Minibinder designs against a hydroxymyristoyl-ACP dehydratase

Target, from a Myxococcales bacterium: MSAPLRRDFPTGAPRRERDDDRERVTVAVEVPADMLYFSGHFPGYPILPGVAQLVPLVVGQIRGAWADLERPRRLSRLKFRQPIFPGAQLELQLERRGDAARVQFRLLRDGRTCSEGAVDYTPAAA

Starting binder, 94 residues: DGDDPNEPPVKFEVAVKALKLVEKATEDFLKEVLTGKEAKDMIEKGPLNEYVKKVGDKIIAKVRYEYGKFLVEVKLTFDLNGNLLKIEKIFKKN

Folding the sequences together gives this model.
Amino acid sequence: MSAPLRRDFPTGAPRRERDDDRERVTVAVEVPADMLYFSGHFPGYPILPGVAQLVPLVVGQIRGAWADLERPRRLSRLKFRQPIFPGAQLELQLERRGDAARVQFRLLRDGRTCSEGAVDYTPAAA
Amino acid sequence: DGDDPNEPPVKFEVAVKALKLVEKATEDFLKEVLTGKEAKDMIEKGPLNEYVKKVGDKIIAKVRYEYGKFLVEVKLTFDLNGNLLKIEKIFKKN
Repeated sequence: MSAPLRRDFPTGAPRRERDDDRERVTVAVEVPADMLYFSGHFPGYPILPGVAQLVPLVVGQIRGAWADLERPRRLSRLKFRQPIFPGAQLELQLERRGDAARVQFRLLRDGRTCSEGAVDYTPAAA
Repeated sequence: DGDDPNEPPVKFEVAVKALKLVEKATEDFLKEVLTGKEAKDMIEKGPLNEYVKKVGDKIIAKVRYEYGKFLVEVKLTFDLNGNLLKIEKIFKKN
């Protein structure tokens, strides 16, 4: 019998930095082997799907970082550059200017970009 | 590359759908054209290209791998509402 698979990424406390009109949020992220996102991939060589990086991780962390950003509407400059395997330790960088409804993200492993892009939101009621 | 700040955005739900479909199609195609060992080696190197972007009135989702003498590419074309219009697959062994 299998144990329940993990849905949520273990994360460290978010670190916020603000410089002029720019706010950056940095989050340490772990990718344990028992995450449900590894099911159904290549035999013996699971990878973290790009959709798992984008939706539960990136969009999930943006929601935690900025409560006024409710619903993602558009995505641009989405690229995946390196595979992520079970056991990876990552750094998620989120950047927002002022009260803009746009967040830029980069997901890094050992200082190298695994994925990146920008998400546009509909802000909470003005 | 990823440095065009003026790249047109894609509807989020369409991008998610396109990403899911191109990743599944690529996995299936790799299993079809390569041995398990060849696919492992290719995946461990990582994709040369994987993206979803708007091009004209279409959305393109693409994954491309190159390793050793093998090239594998899967490209899916969608309309702006996320309906799949075209599937293109390339396998080369030099």

The site on the target spans a helical patch around Val51 and Val55, a strand and adjoining loops from Pro72 to Phe85, and a loop bearing His41, Phe42 and Tyr45. The binder meets it with its N-terminal loop, two helices and first strand. All structures and binding outcomes here are predictions, with no experimental measurements behind them. Substitutions are always in the binder, and each design is compared with the template, the best design up to that point.

Computationally, the binder carrying L19F + E50W binds less well than the template. Binder Leu19 rests against target Gly50, Val51 and Phe80; phenylalanine loses Val51, perhaps because a rigid ring fits poorly there. Trp50 keeps the glutamate's backbone hydrogen bond and packing with target Phe80. Either substitution could be responsible.

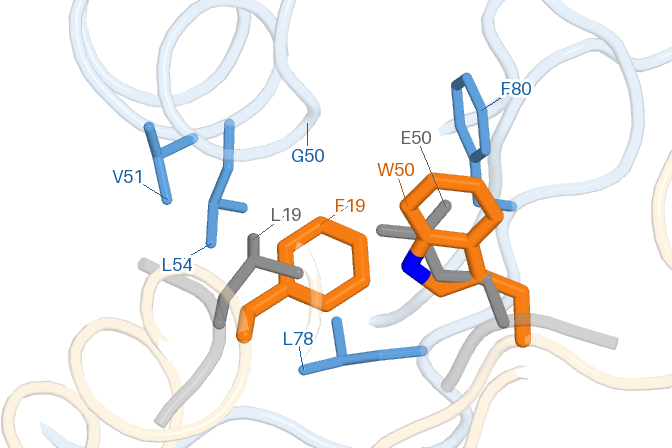
L19F + E50W near target Gly50, Val51 and Phe80, with old side chains gray, new ones orange and target residues blue. In every panel, a dashed line is a polar contact in that particular model; the text goes by what most predictions agree on, which may be fewer bonds.

With F12R + K20R in place, the binder appears to fall far below the template, and no reliable binding pose emerges. Binder Phe12 occupies a pocket lined by target Leu54, Val55, Val59, Pro72 and Val119, beside Arg73 and Arg74. A positive charge in these greasy, arginine-flanked surroundings is the likelier problem, although binder Lys20, which touches target Val51, also changes.

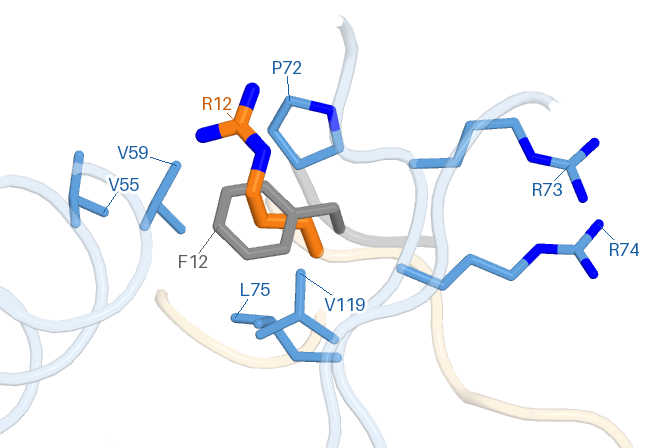
F12R among target Val55, Val59, Pro72 and Val119.

F12K + E23L seems to diminish affinity sharply, again leaving the pose uncertain. Lysine brings a charge to the same pocket, while leucine cannot make binder Glu23's hydrogen bond to the backbone of target Gly50. Both could contribute.

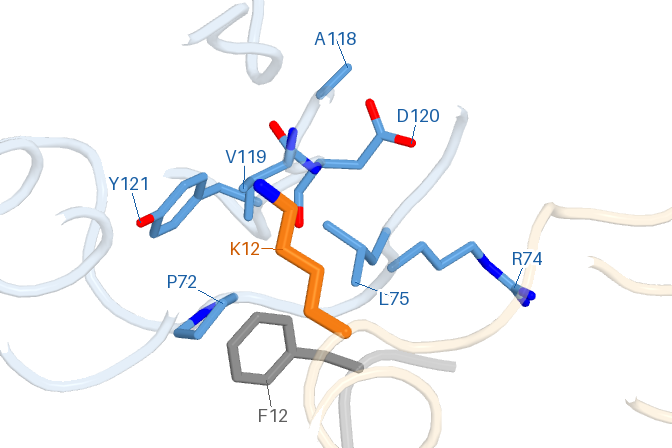
F12K laid onto the earlier pose, near target Pro72, Leu75 and Val119.

The binder carrying F12H + L19A is predicted to bind far more weakly than the template, with no dependable placement. Histidine is aromatic but smaller and more polar than phenylalanine, and alanine removes most of the side chain facing target Val51 and Phe80. Weakening both hydrophobic contacts plausibly explains the result.

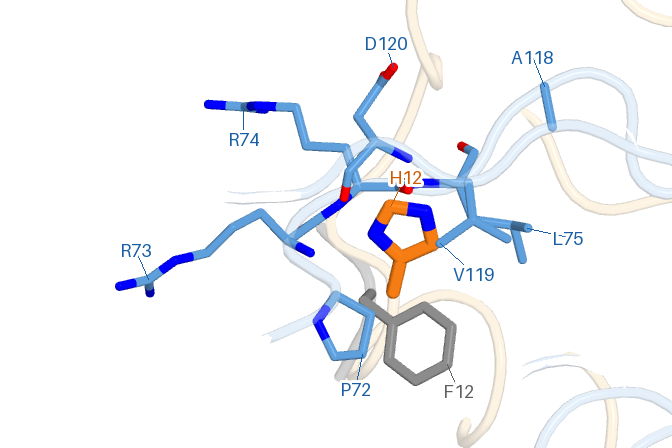
F12H laid onto the earlier pose, near target Pro72, Arg73 and Leu75.

With G2N + I43E in place, the binder appears to outbind the template, and this design replaces it. Neither new side chain explains why: Asn2 has no stable contact, and Glu43 gives up the isoleucine's packing on target Phe42 and Ile47, only grazing Tyr45. The gain may lie in the binder's first helix, where Glu23 adds a hydrogen bond to the backbone of target Val51 and Thr26 meets target Phe42, though other contacts are lost.

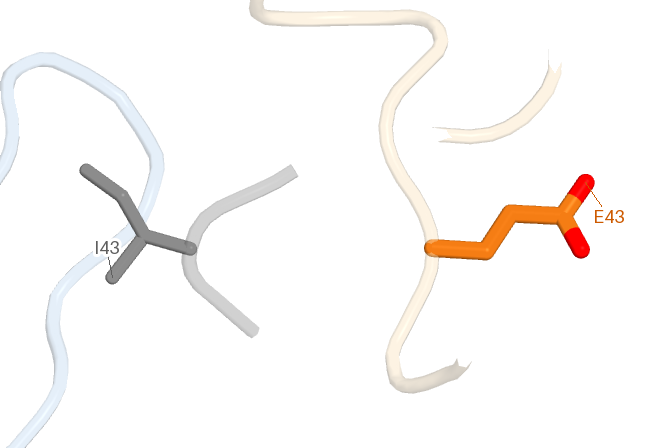
I43E, with the old binder laid onto the new pose and no target residue near enough to draw.

E44Q + Y51N seems to diminish affinity. Gln44 still lies against target Phe85, and position 51 makes only glancing contact before and after. Farther away, binder Glu7 loses target Arg77 and binder Ala15 loses target Leu75, so the cost may be indirect.

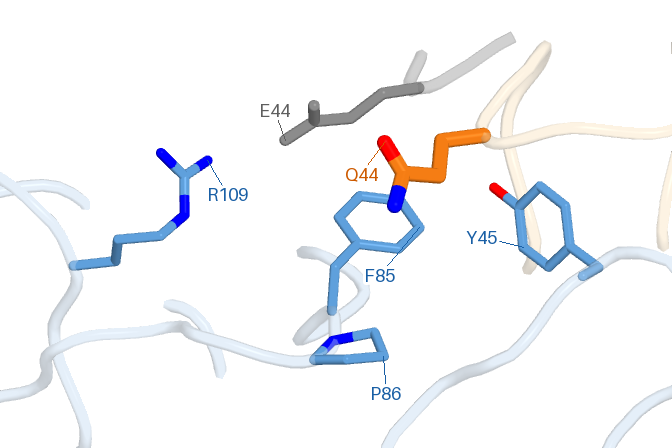
E44Q near target Tyr45 and Phe85.

Computationally, the binder carrying K11E + M42W binds comparably to the template. Glu11 forms a salt bridge with target Arg74, which the lysine only brushed, and Trp42 takes over the methionine's contact with target Tyr45. The charge pairing may be too exposed to water to add much. Neither substitution is kept.

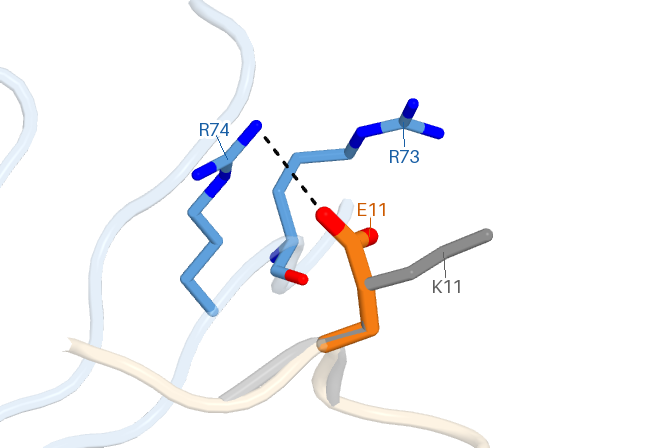
K11E beside target Arg73 and Arg74.

With D3E + E44V in place, the binder appears to match the template, which stays. Position 3 trades a faint contact with target Arg77 for one with Lys79, and position 44 moves from target Phe85 to Tyr45. Both look peripheral.

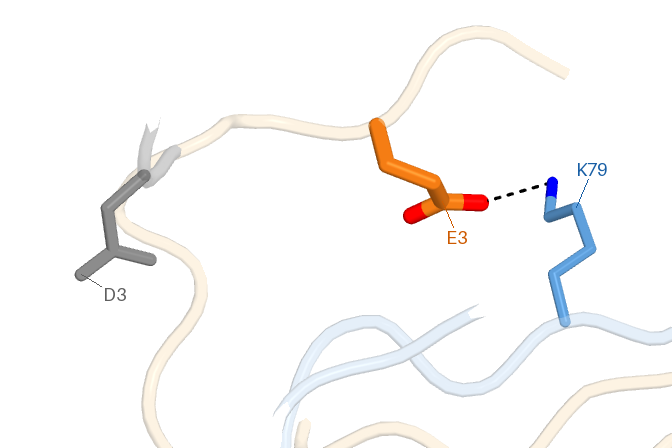
D3E near target Lys79, with the old binder laid onto the new pose.

E50K + Y67N seems to leave affinity intact and is not adopted. Despite the reversed charge, Lys50 keeps the packing and backbone hydrogen bond with target Phe80, as expected of a bond that needs no particular side chain. Position 67 has no lasting target contact in either form.

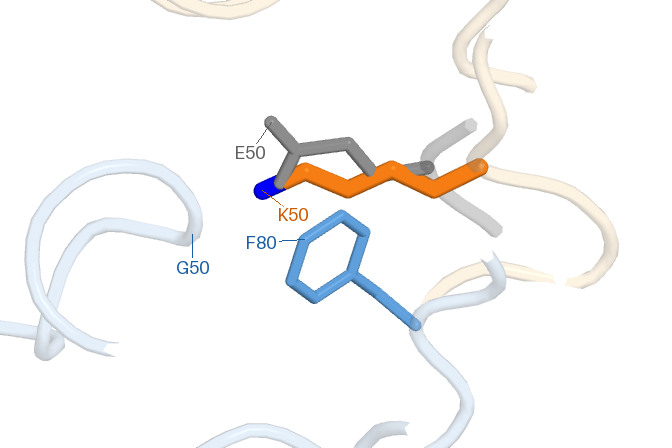
E50K near target Gly50 and Phe80.

The binder carrying T26F + E44I is predicted to bind about as well as the template, which is retained. Binder Thr26 and Glu44 touch target Phe42 and Phe85 respectively, and neither replacement holds a contact. Those contacts appear dispensable, and the added hydrophobic bulk finds no partner.

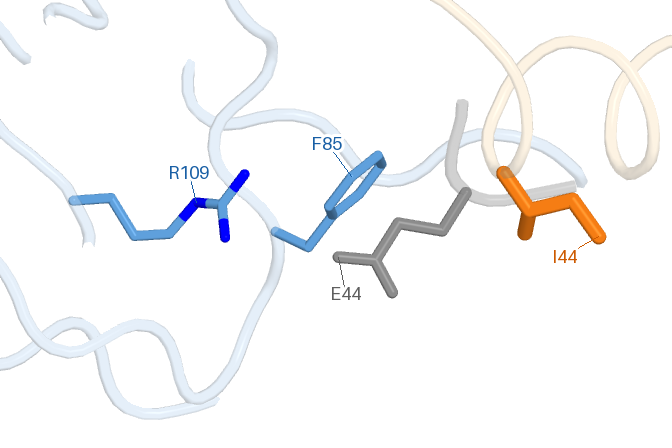
E44I near target Phe85 and Arg109.

With P9Y + E44D in place, the binder appears level with the template and is set aside. Tyr9 lies on target Arg74 as the proline does, while the shorter Asp44 loses target Phe85. Binder Glu7 exchanges its hydrogen bond to the backbone of target Arg77 for salt bridges with Arg77 and Arg102, apparently an even trade.

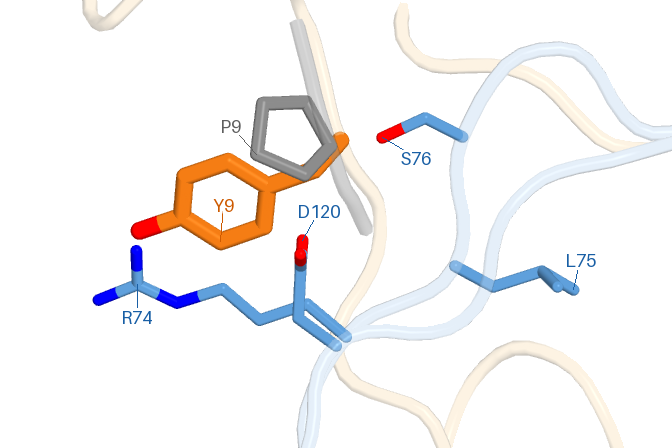
P9Y beside target Arg74, Leu75 and Ser76.

D4Y + Y67W seems to leave affinity unchanged, so the template stands. Where Asp4 only skims target Arg77, tyrosine settles against Arg77, Gln104 and Ala118, and Trp67 newly reaches target Tyr45. The contacts do not explain why this extra coverage brings no gain.

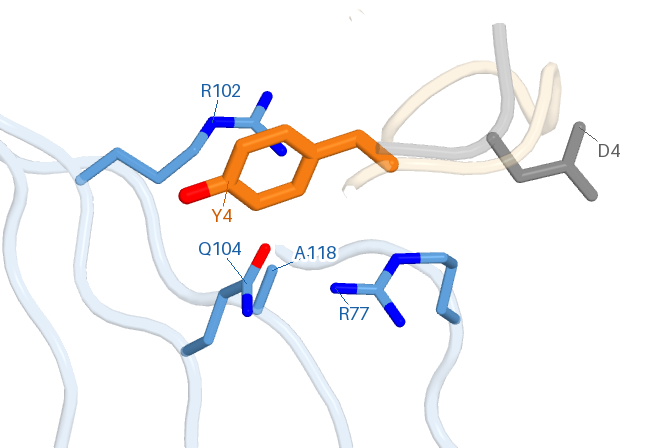
D4Y against target Arg77, Gln104 and Ala118.

Computationally, the binder carrying F12Y + E43I binds more favorably than the template and takes its place. Tyr12 keeps the backbone hydrogen bond to target Arg73 and the packing on Val59 and Pro72, trading Leu54 and Val119 for Leu75. The restored Ile43 nestles among target Phe42, Tyr45, Pro83 and Phe85, a nonpolar surface that should suit it better than glutamate. The credit cannot be divided, especially since the opposite change at 43 was also part of a predicted improvement.

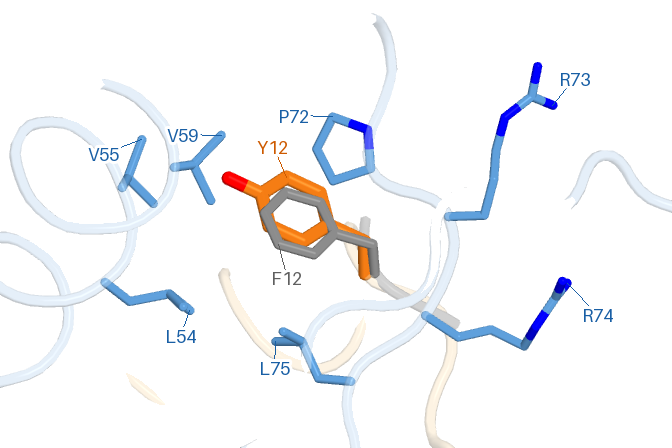
F12Y among target Val59, Pro72, Arg73 and Leu75.

With E7H + L19I in place, the binder appears to underperform the template. His7 still touches target Arg77 but lacks the glutamate's hydrogen bond to its backbone. Ile19 keeps only target Phe80, losing Val51 and Leu78, perhaps because branching close to the backbone shortens its reach. Either loss could matter.

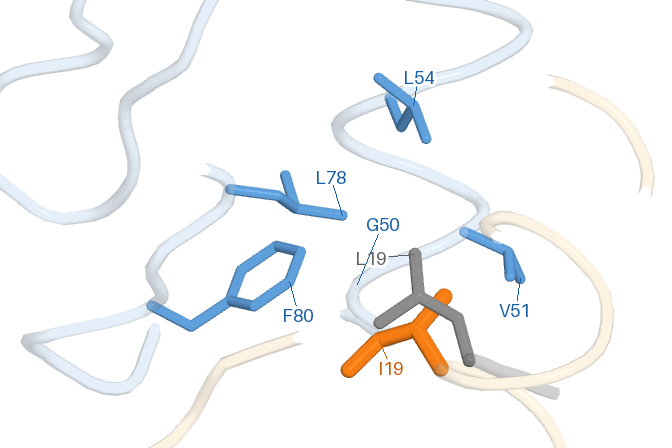
L19I near target Val51, Leu78 and Phe80.

Y12W + K40F seems to weaken binding. Trp12 touches more of the pocket, adding target Leu54, Arg74 and Val119, while Phe40 lies on target Tyr45 as the lysine does. However, binder Leu19 loses target Leu78, and binder Glu23 loses its packing on target Pro49 and Gly50. The larger ring may displace the helix, though its effect is not isolated.

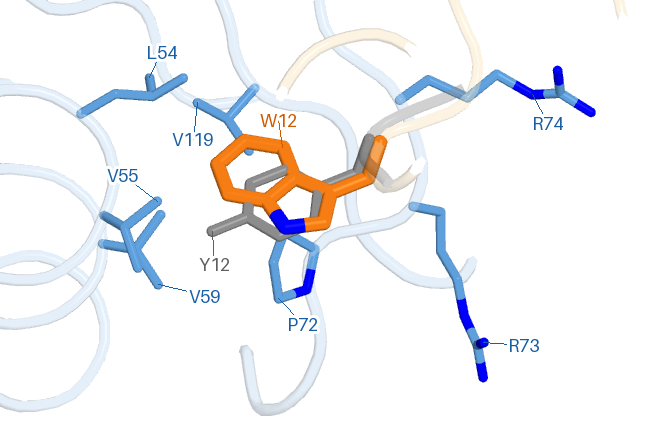
Y12W among target Leu54, Val59, Pro72 and Val119.

The binder carrying N2E + E27K is predicted to bind much like the template and is not taken forward. Position 2 stays clear of the target. Lys27 replaces the glutamate's hydrogen bonds to target His41 and the Phe42 backbone with one to the Gly40 backbone, while still lying on Phe42. This loop seems to accept either charge.

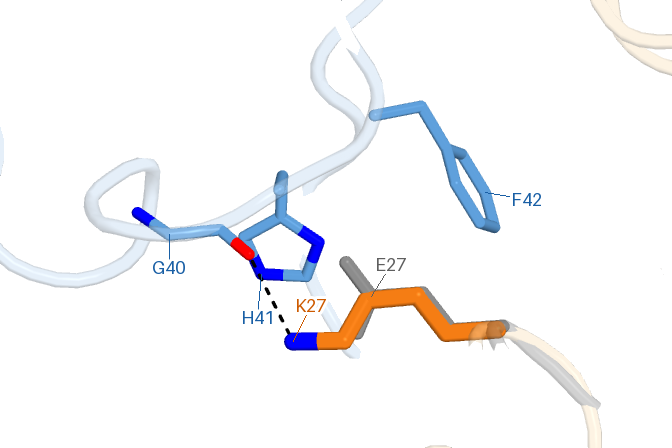
E27K beside target Gly40, His41 and Phe42.

The best design overall is the one from F12Y + E43I. It differs from the start only by G2N + F12Y, yet is predicted to bind far better, with a confidently modelled interface.

Final binder: DNDDPNEPPVKYEVAVKALKLVEKATEDFLKEVLTGKEAKDMIEKGPLNEYVKKVGDKIIAKVRYEYGKFLVEVKLTFDLNGNLLKIEKIFKKN

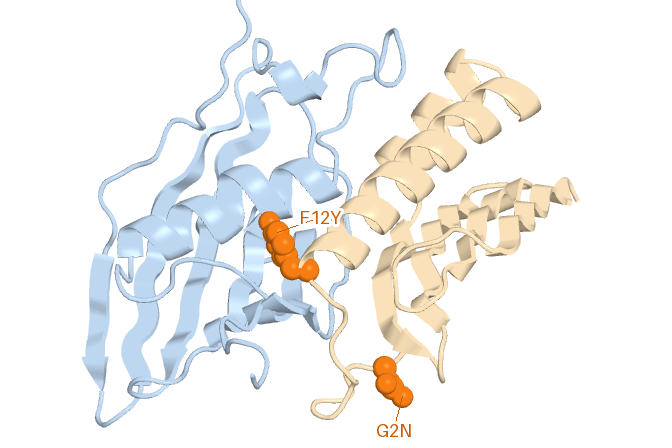
The final complex, with the target pale blue, the binder pale orange and side chains that differ from the start as orange spheres.

The predictions favor a binder anchored by its first helix, with the caution that every substitution was tested in a pair. Position 12 wants an uncharged ring the size of tyrosine or phenylalanine against target Val59 and Pro72. Position 19 does best as leucine, spanning target Val51, Leu78 and Phe80. Glu23 offers a hydrogen-bond acceptor to the backbone of target Gly50 and Val51, and Glu7 does the same at Arg77. Isoleucine at 43 fits the nonpolar patch around target Phe42 and Tyr45, although glutamate is tolerated. Backbone hydrogen bonds from binder residues 10, 12, 50 and 52 to target Leu75, Arg73, Phe80 and Leu78 complete the interface.

The modelled results argue against positive charge, histidine or tryptophan at 12, and against phenylalanine, alanine or isoleucine at 19. Extra salt bridges and aromatic contacts around the rim bring no predicted benefit in these designs.